User: The target is a DUF2171 domain-containing protein from an unclassified Bosea, possibly just one domain of it: MQRAHGAIPTGTWAPDGPLPISGGLDGEQAMMFVEQIKEGQRVIGSDGGHVGTVDALSGQLIKLKKNDPESGGAHHYLDLALVVALDDDTIKLIVPAAEAKERWSEAAE

The starting binder is a nanobody: QVQLQESGGGLVQAGGSLRLSCAASGSSISFQSMGWYRQAPGKLRELVAAINKDGDTVYADSVKGRFTISRDNAKNTVYLQMNSLKAEDTAVYYCNANEFRGGLIPQYWGQGTQVTVSS

Backbone model:
């Protein structure tokens, strides 16, 4: 309605709604949100470039769908350490899309 | 319970410097990433800088070359060295940290610290 979840501007990231607020937590405690890595999330680099689409989470690796236009017909795997931000639709990586593709592995056996 | 405490904000003249610190306490969990966001009145919160456990960093284009993020994993503390400050850097700066637990990513936020750059 008011927000385009599939488009995250370069250099910006905001949670939905008027958040965070400290009213539900004591003043020194961190406000907490819990997000989930799930199938269908779009994976983008720090530059906003498209990397892939989440197929599944496998341990400490994100498995990307092989039928994503950027996958060349193969599953690719990215280390969870590369994730810097996410919401319901999108996972943002700490490195640019091209560098993420340099670091990903193909469907390993 | 995790607690994030920012410090180092304040009033500074344009061209000046500030160093923000954010200490995490109440947990021994090693965060996957820590970082700084900022929000000016009437604007969306934006990522300023982030650093992961492997030392990868990202910066907003508007701060590249002027700001430097670092972390001390032993102290669960992240720092933001802000040099050559401009009026447009005026905002509330929020510390952020995340961890991974069984496919979930708890994200923690501090209360924020005001940075005001006078011209």
């Amino acid at each position: 309605m008011q927000r385009a979840h599939g488009a995250i501007p370069t250099g910006t990231w905001a949670p939905d709604g008027p958040l965070p607020i400290s009213g539900g937590l004591d003043g020194e405690q961190a406000m907490m949100f819990v997000e989930q890595i799930k199938e269908g999330q779009r994976v983008i680099g720090s530059d906003g470039g498209h990397v892939g689409t989440v197929d599944a989470l496998s341990g400490q690796l994100i498995k990307l769908k092989k039928n994503d236009p950027e996958s060349g017909g193969a599953h690719h795997y990215l280390d969870l350490a590369l994730v810097v931000a996410l919401d319901d639709d999108t996972i943002k990586l700490i490195v640019p899309a091209a560098e993420a593709k340099e670091r990903w592995s193909e469907a390993a056996e | 319970q995790v607690q994030l405490q920012e410090s180092g904000g304040g009033l500074v003249q344009a061209g000046g410097s500030l160093r923000l610190s954010c200490a995490a306490s109440g947990s021994s969990i090693s965060f996957q990433s820590m970082g700084w966001y900022r929000q000016a009145p009437g604007k969306l919160r934006e990522l300023v800088a982030a650093i992961n456990k492997d030392g990868d960093t990202v910066y907003a284009d508007s701060v590249k070359g002027r700001f430097t993020i670092s972390r001390d994993n032993a102290k669960n503390t992240v720092y933001l060295q802000m040099n050559s400050l401009k009026a447009e850097d005026t905002a509330v700066y929020y510390c952020n940290a995340n961890e991974f637990r069984g496919g979930l990513i708890p994200q923690y936020w501090g209360q924020g610290t005001q940075v005001t750059v006078s011209s």

How does it sit?

Expert: All structures and binding effects here are computed predictions, not measurements. Numbering runs sequentially along each chain, not by an antibody scheme.

The binder's CDR3 and the framework just after it run alongside the target's Ala30 to Ile37, pairing backbone to backbone with Met31, Phe33 and Glu35. The binder's N-terminus lies by target Gln29 and Ala30. CDR2 covers a second patch, around target Ala81, Ile94 and Arg103. Each step alters the incumbent, the best binder so far.

User: The first step puts aspartate in place of Gly103, which grazes target Glu35 to Ile37 and Leu57, and asparagine in place of Tyr108, which rests on target Ala30 and Met32. Is binding tightened or loosened?

Expert: Greatly loosened, by the look of the prediction. No reliable binding arrangement emerges. Losing the ring's nonpolar cover or bringing an acid near target Glu35 could be responsible.

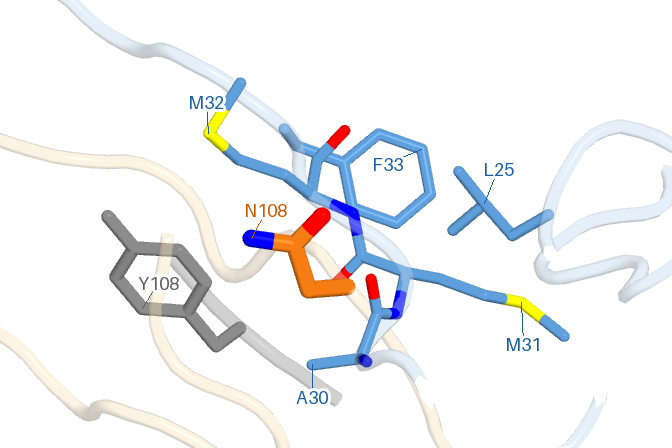
Asparagine in place of Tyr108, overlaid on the earlier design's pose, with the old side chain gray, the new one orange and target residues, including Ala30 and Met32, blue. Dashes in these pictures mark polar contacts in a single prediction; the text goes by what most predictions agree on, which may be fewer bonds.

User: Next comes tyrosine in place of Asp54, which brushes target Ala81, and serine in place of Gly102, which has no lasting contact. Does the binder bind better?

Expert: Yes, far better in the prediction, and this becomes the incumbent. Tyr54 lies against target Asp79 and Ala81 and hydrogen-bonds to Asp79, while Ser102 makes no lasting contact. A ring probably suits this acidic neighbourhood better than another acid, though neither substitution is tested alone.

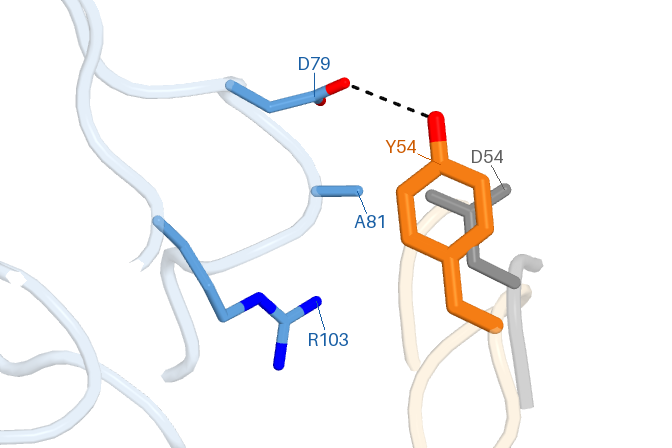
Tyrosine in place of Asp54, with target Asp79, Ala81 and Arg103.

User: Take proline in place of Phe100, phenylalanine in place of Gly103 and leucine in place of Pro106. On the target, Phe100 touches Leu57, Gln60 and Leu80, Gly103 skims Gln36, Ile37 and Leu57, and Pro106 meets Met32. Would that help or hurt?

Expert: Hurt badly, the prediction says. The binder slips, leaving Pro100 and Phe103 with only glancing contacts and Leu106 on target Met31. Proline's rigidity or the added bulk may distort CDR3.

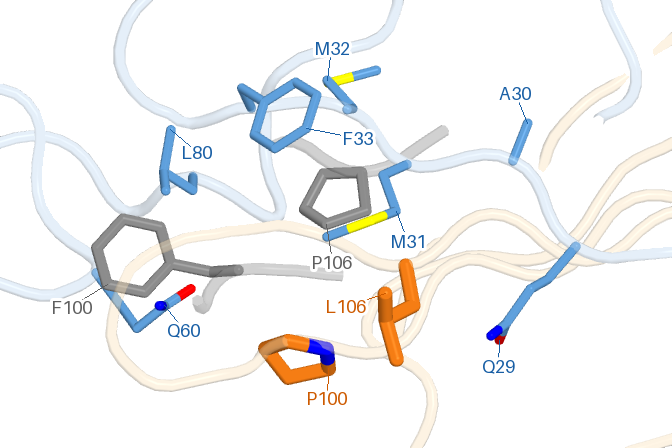
Proline in place of Phe100 and leucine in place of Pro106, with target Met31, Met32, Gln60 and Leu80.

User: Now arginine in place of Ile51, glycine in place of Asp56 and leucine in place of Val58. Ile51 grazes target Ile94 and the others rest on it. Asp56 also touches target Val95, sits near Glu99 and forms a salt bridge with Arg103. Tighter or looser?

Expert: Much looser, as modelled, with no dependable placement. Glycine cannot keep the salt bridge, and arginine may upset the fold at a normally inward-facing position.

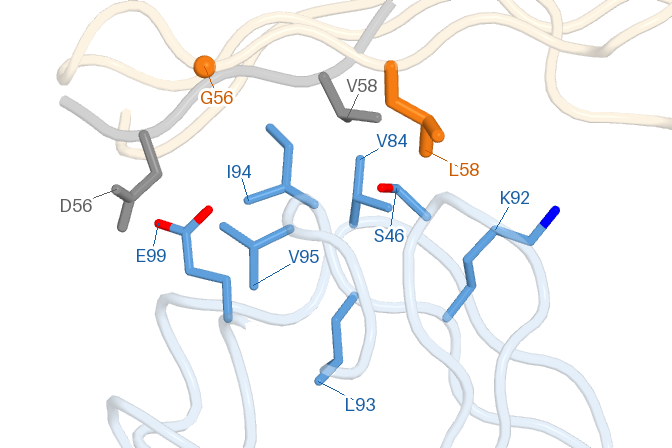
Glycine in place of Asp56 and leucine in place of Val58, with target Ile94, Val95 and Glu99.

User: Is binding better with glutamine in place of Phe100, which covers target Leu57, Gln60 and Leu80, and histidine in place of Leu104, which lies on target Val34 and Gln36?

Expert: No, it is predicted to be far worse. Gln100 hydrogen-bonds to target Gln60 and keeps Leu80, and His104 keeps only Val34. The binder moves, and its Leu4 and Trp109 lose packing. Giving up both hydrophobic side chains may cost more than the new bond returns.

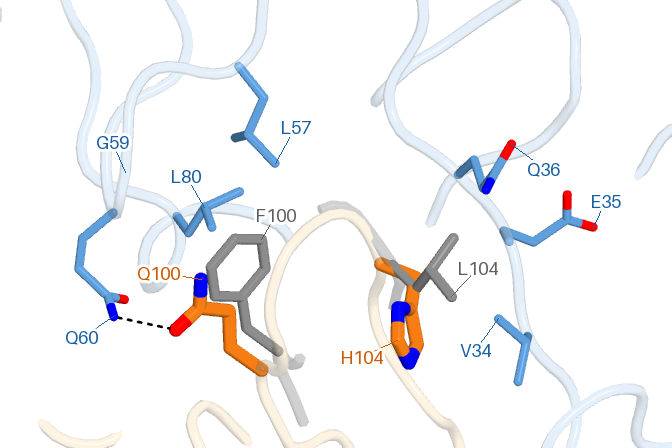
Glutamine in place of Phe100 and histidine in place of Leu104, with target Val34, Gln60 and Leu80.

User: Asn52 hydrogen-bonds to the backbone of target Ala81 and touches Ile94, and Gln107 pairs with target Phe33. Would phenylalanine in place of Asn52 and valine in place of Gln107 help or hurt?

Expert: Hurt greatly, by the computation. The binder docks differently: Phe52 meets target Leu82, Ile94, Val95 and Arg103, and Val107 pairs with Ala30 instead. The ring may be too large for the asparagine's spot.

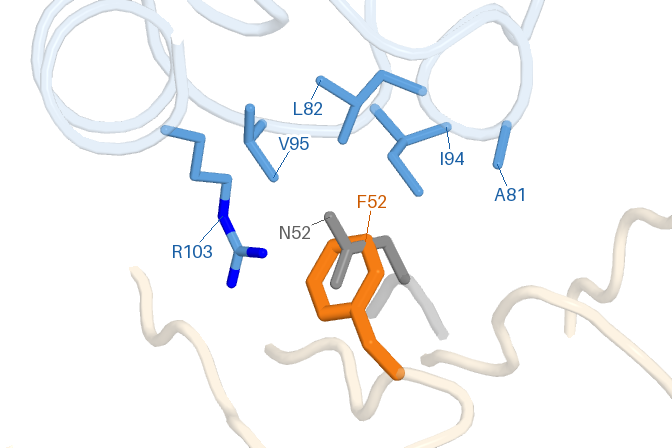
Phenylalanine in place of Asn52, with target Ala81, Leu82 and Ile94.

User: Consider tryptophan in place of Gln32, which touches target Ala81, and methionine in place of both Asn52 and Phe100, anchored at target Ala81 and around Leu80 respectively. Is binding tightened or loosened?

Expert: Sharply loosened, it is predicted, and no convincing complex forms. Methionine cannot make the asparagine's hydrogen bond, and tryptophan may crowd the same area.

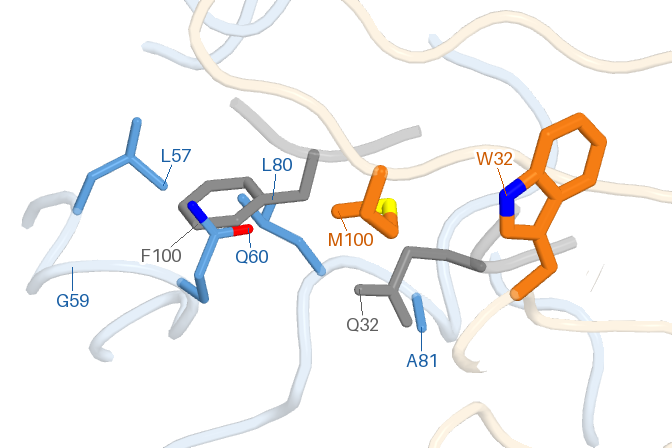
Methionine in place of Phe100 and tryptophan in place of Gln32, with target Leu57, Leu80 and Ala81.

User: Does it bind better with just glycine in place of Leu104, giving up the side chain on target Val34 and Gln36?

Expert: No, much worse in the model. Gly104 merely brushes target Phe33, the binder shifts, Ile105 loses its pairing with target Glu35, and N-terminal contacts go too. A side chain here, or a backbone less flexible than glycine's, seems to hold CDR3 in position.

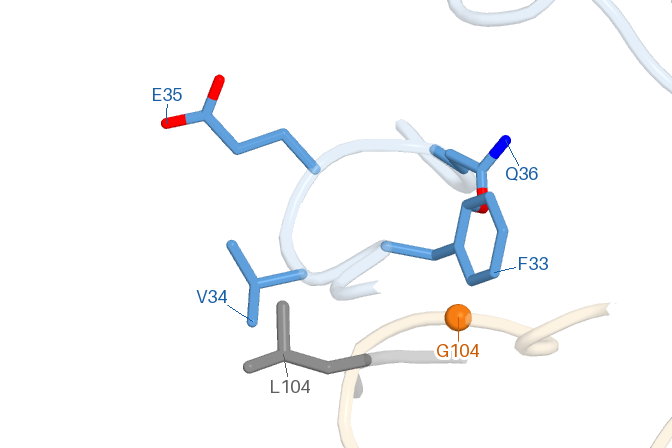
Glycine in place of Leu104, with target Phe33 to Gln36.

User: Asn98 hydrogen-bonds to the backbone of target Val84. Would leucine in place of Asn98 help or hurt?

Expert: Help, the prediction indicates, and Leu98 joins the incumbent. It nestles against target Val83 and Val84, and the binder's Gln107 gains packing with target Phe33. Covering these nonpolar valines appears to be worth more than the lost bond.

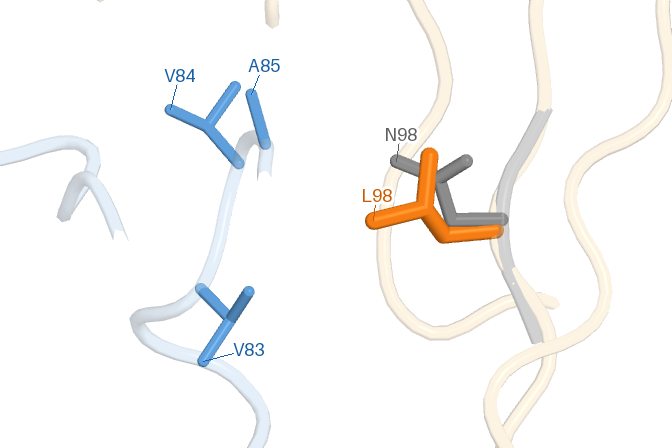
Leucine in place of Asn98, with target Val83, Val84 and Ala85.

User: Gly103 only skims target Gln36, Ile37 and Leu57. Does arginine in place of Gly103 tighten or loosen binding?

Expert: Seemingly neither, as computed, so glycine stays. The binder's Arg103 makes a backbone hydrogen bond with target Ile37, and its Glu46 reaches target Thr12. These additions bring no evident gain, but a long side chain apparently fits.

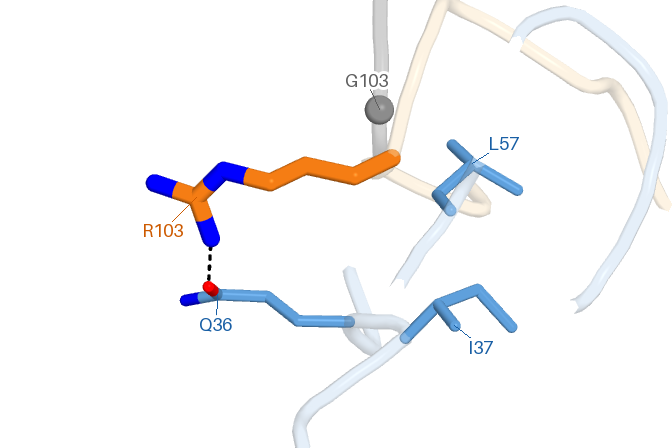
Arginine in place of Gly103, with target Gln36, Ile37 and Leu57.

User: Now serine in place of Phe100, leucine in place of Ile105 and asparagine in place of Gln107. On the target, Phe100 touches Leu80, Ile105 pairs with Glu35 and contacts Ile37 and Leu86, and Gln107 pairs with and leans on Phe33. Is binding better?

Expert: No, it is expected to be about the same, and the incumbent stands. Both backbone pairings survive. Ser100 hardly reaches the target, but Leu105 adds packing with target Glu35 and Leu80, and the binder's Gln32 gains backbone partners in target Leu80 and Val83. These may offset the missing ring.

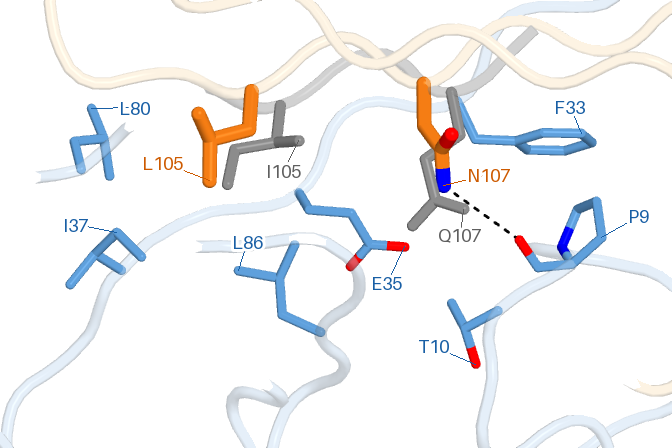
Leucine in place of Ile105 and asparagine in place of Gln107, with target Phe33, Glu35, Leu80 and Leu86.

User: Take threonine in place of Ser33, leucine in place of Pro106 and asparagine in place of Gln107. The old residues graze target Val83, rest on Met32 and pair with Phe33, respectively. Help or hurt?

Expert: Help, as modelled, and all three enter the incumbent. Thr33 hydrogen-bonds to the backbone of target Val83 and touches Val84. Leu106 spans target Met32 and Val34, while Asn107 keeps Phe33 and adds a hydrogen bond to Glu35. Each plausibly improves the fit, but the credit cannot be divided.

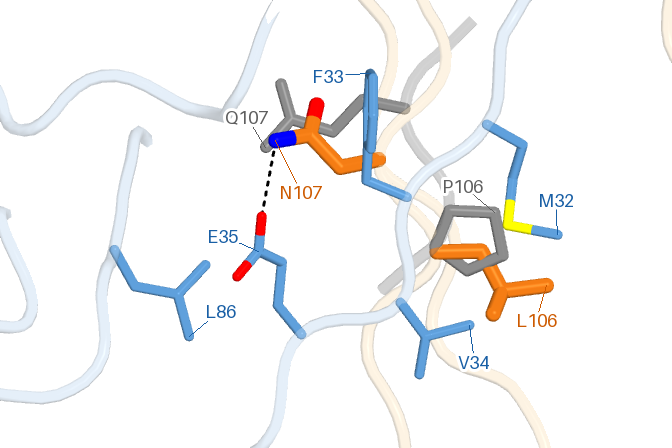
Asparagine in place of Gln107 and leucine in place of Pro106, with target Met32 to Glu35.

User: What about arginine in place of Asn52, which holds target Ala81 and Ile94, and serine in place of Asn107, which holds target Phe33 and Glu35? Tightened or loosened?

Expert: Greatly loosened, by the look of the model. Arg52 keeps those contacts and adds target Val84, but Ser107 retains only its backbone pairing. The binder shifts, pulling Tyr54 off target Asp79 and Lys53 off Ala81. Arginine's length may be displacing CDR2.

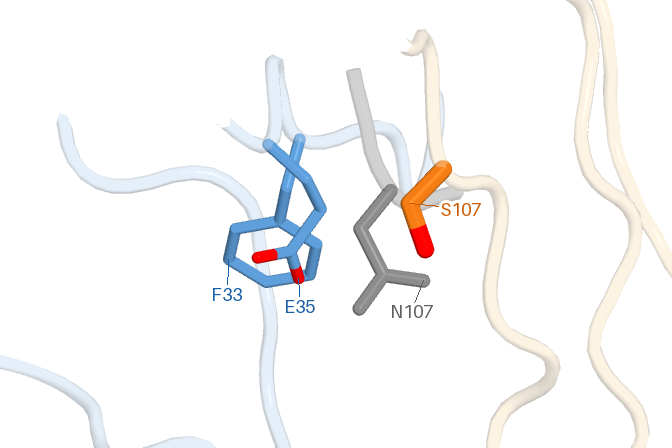
Serine in place of Asn107, with target Phe33 and Glu35.

User: Tyr54 lies on target Asp79 and Ala81, and Asp56 bridges to target Arg103 beside Ile94 and Val95. Is binding better with lysine in place of Tyr54 and valine in place of Asp56?

Expert: No, the prediction is worse. Lys54 scarcely meets target Asp79 despite the opposite charge, and Val56 keeps only Ile94. Losing the ring, the salt bridge or both is the likely cost.

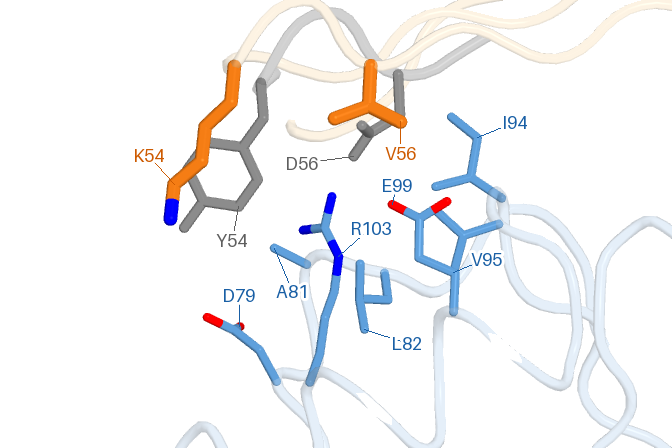
Valine in place of Asp56 and lysine in place of Tyr54, with target Asp79, Ile94 and Arg103.

User: Next is valine in place of Ile51, which grazes target Ile94, alanine in place of Asp56, partner of target Arg103, and arginine in place of Tyr108, which covers target Ala30 and Met32. Would that help or hurt?

Expert: Hurt a great deal, in the prediction. Val51 still grazes target Ile94, Ala56 keeps only Ile94, and Arg108 only Met32. The binder moves, and its Val2 loses a backbone bond to target Ala30. Both patches seem to suffer.

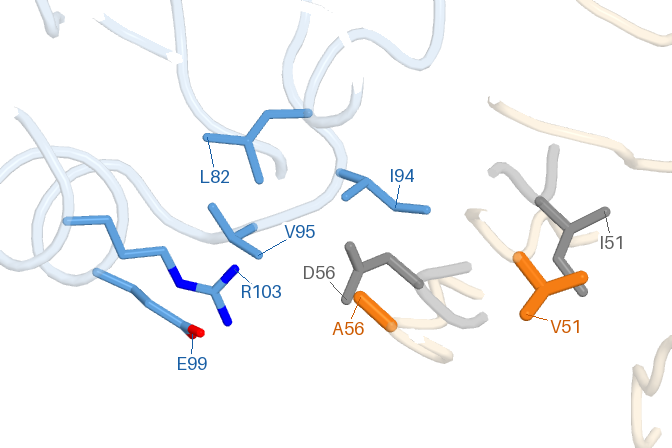
Alanine in place of Asp56 and valine in place of Ile51, with target Ile94, Val95 and Arg103.

User: Does binding tighten or loosen with lysine in place of Asn52, bonded to target Ala81, and leucine in place of Ile105, which lies along target Glu35, Ile37 and Leu86?

Expert: It is predicted to loosen severely, with no trustworthy docking. Leu105 is tolerated in an earlier combination, so suspicion falls on lysine, another larger residue at position 52.

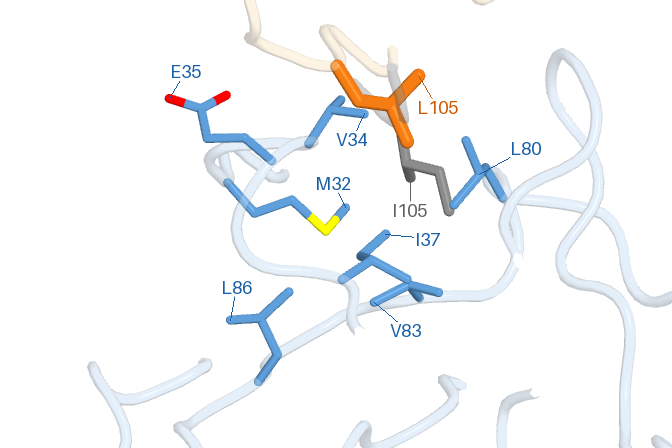
Leucine in place of Ile105, with target Glu35, Ile37 and Leu86.

User: Is binding better with glycine in place of Ala50, which brushes target Val84 and Ile94, and phenylalanine in place of Tyr54, which hydrogen-bonds to target Asp79?

Expert: No, about the same as computed, so neither is kept. Gly50 still brushes target Ile94, and Phe54 lies on Asp79 and Ala81 without the hydrogen bond. That suggests the ring matters more than its hydroxyl.

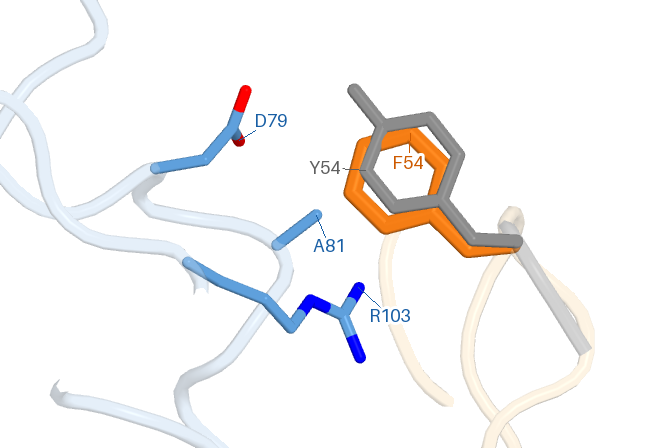
Phenylalanine in place of Tyr54, with target Asp79, Ala81 and Arg103.

User: Would glutamine in place of Lys53, which touches target Ala81, and asparagine in place of Leu104, on target Val34 and Gln36, help or hurt?

Expert: Neither, really, the model suggests, and the incumbent remains. Gln53 keeps target Ala81 and Asn104 keeps Val34. Position 104 apparently need not be hydrophobic, although histidine keeps that same contact in a variant that fares poorly.

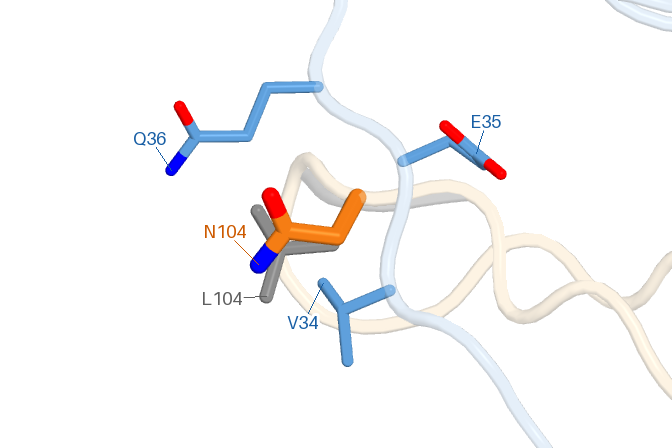
Asparagine in place of Leu104, with target Val34, Glu35 and Gln36.

User: Which design is best overall?

Expert: The one carrying Thr33, Tyr54, Leu98, Ser102, Leu106 and Asn107, predicted to bind far better than the start through a confidently modelled interface: QVQLQESGGGLVQAGGSLRLSCAASGSSISFQTMGWYRQAPGKLRELVAAINKYGDTVYADSVKGRFTISRDNAKNTVYLQMNSLKAEDTAVYYCNALEFRSGLILNYWGQGTQVTVSS

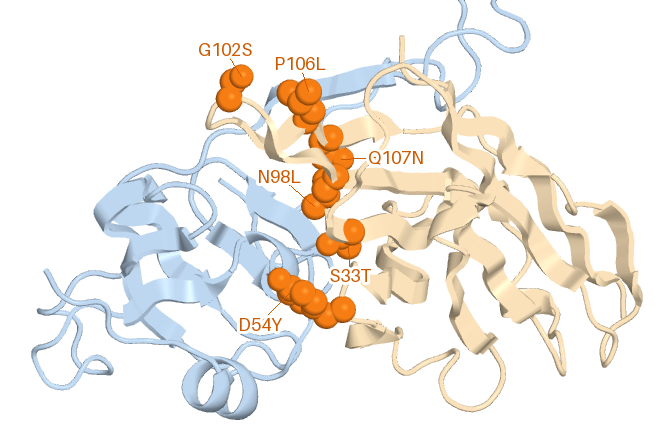
The whole final complex, with the target pale blue, the binder pale orange and side chains that differ from the start as orange spheres.

User: So what does this target want from a binder?

Expert: The predictions favor backbone pairing of binder positions 105, 107 and 109 with target Glu35, Phe33 and Met31, flanked by nonpolar cover from Ile105, Leu106 and Tyr108, with Asn107 reaching target Glu35. They favor leucine at 98, with threonine at 33, over target Val83 and Val84. In CDR2 they favor an aromatic ring at 54 against target Asp79 and Ala81, a compact asparagine at 52 for the backbone of Ala81, and aspartate at 56 facing target Arg103.

They disfavor glycine at 104, where leucine or asparagine serves. Larger residues at 52, removing the acid at 56 and replacing the ring at 108 also look risky, though these are only tested alongside other substitutions. Phe100 is safest kept, unless neighbouring residues can make up its contacts around target Leu80.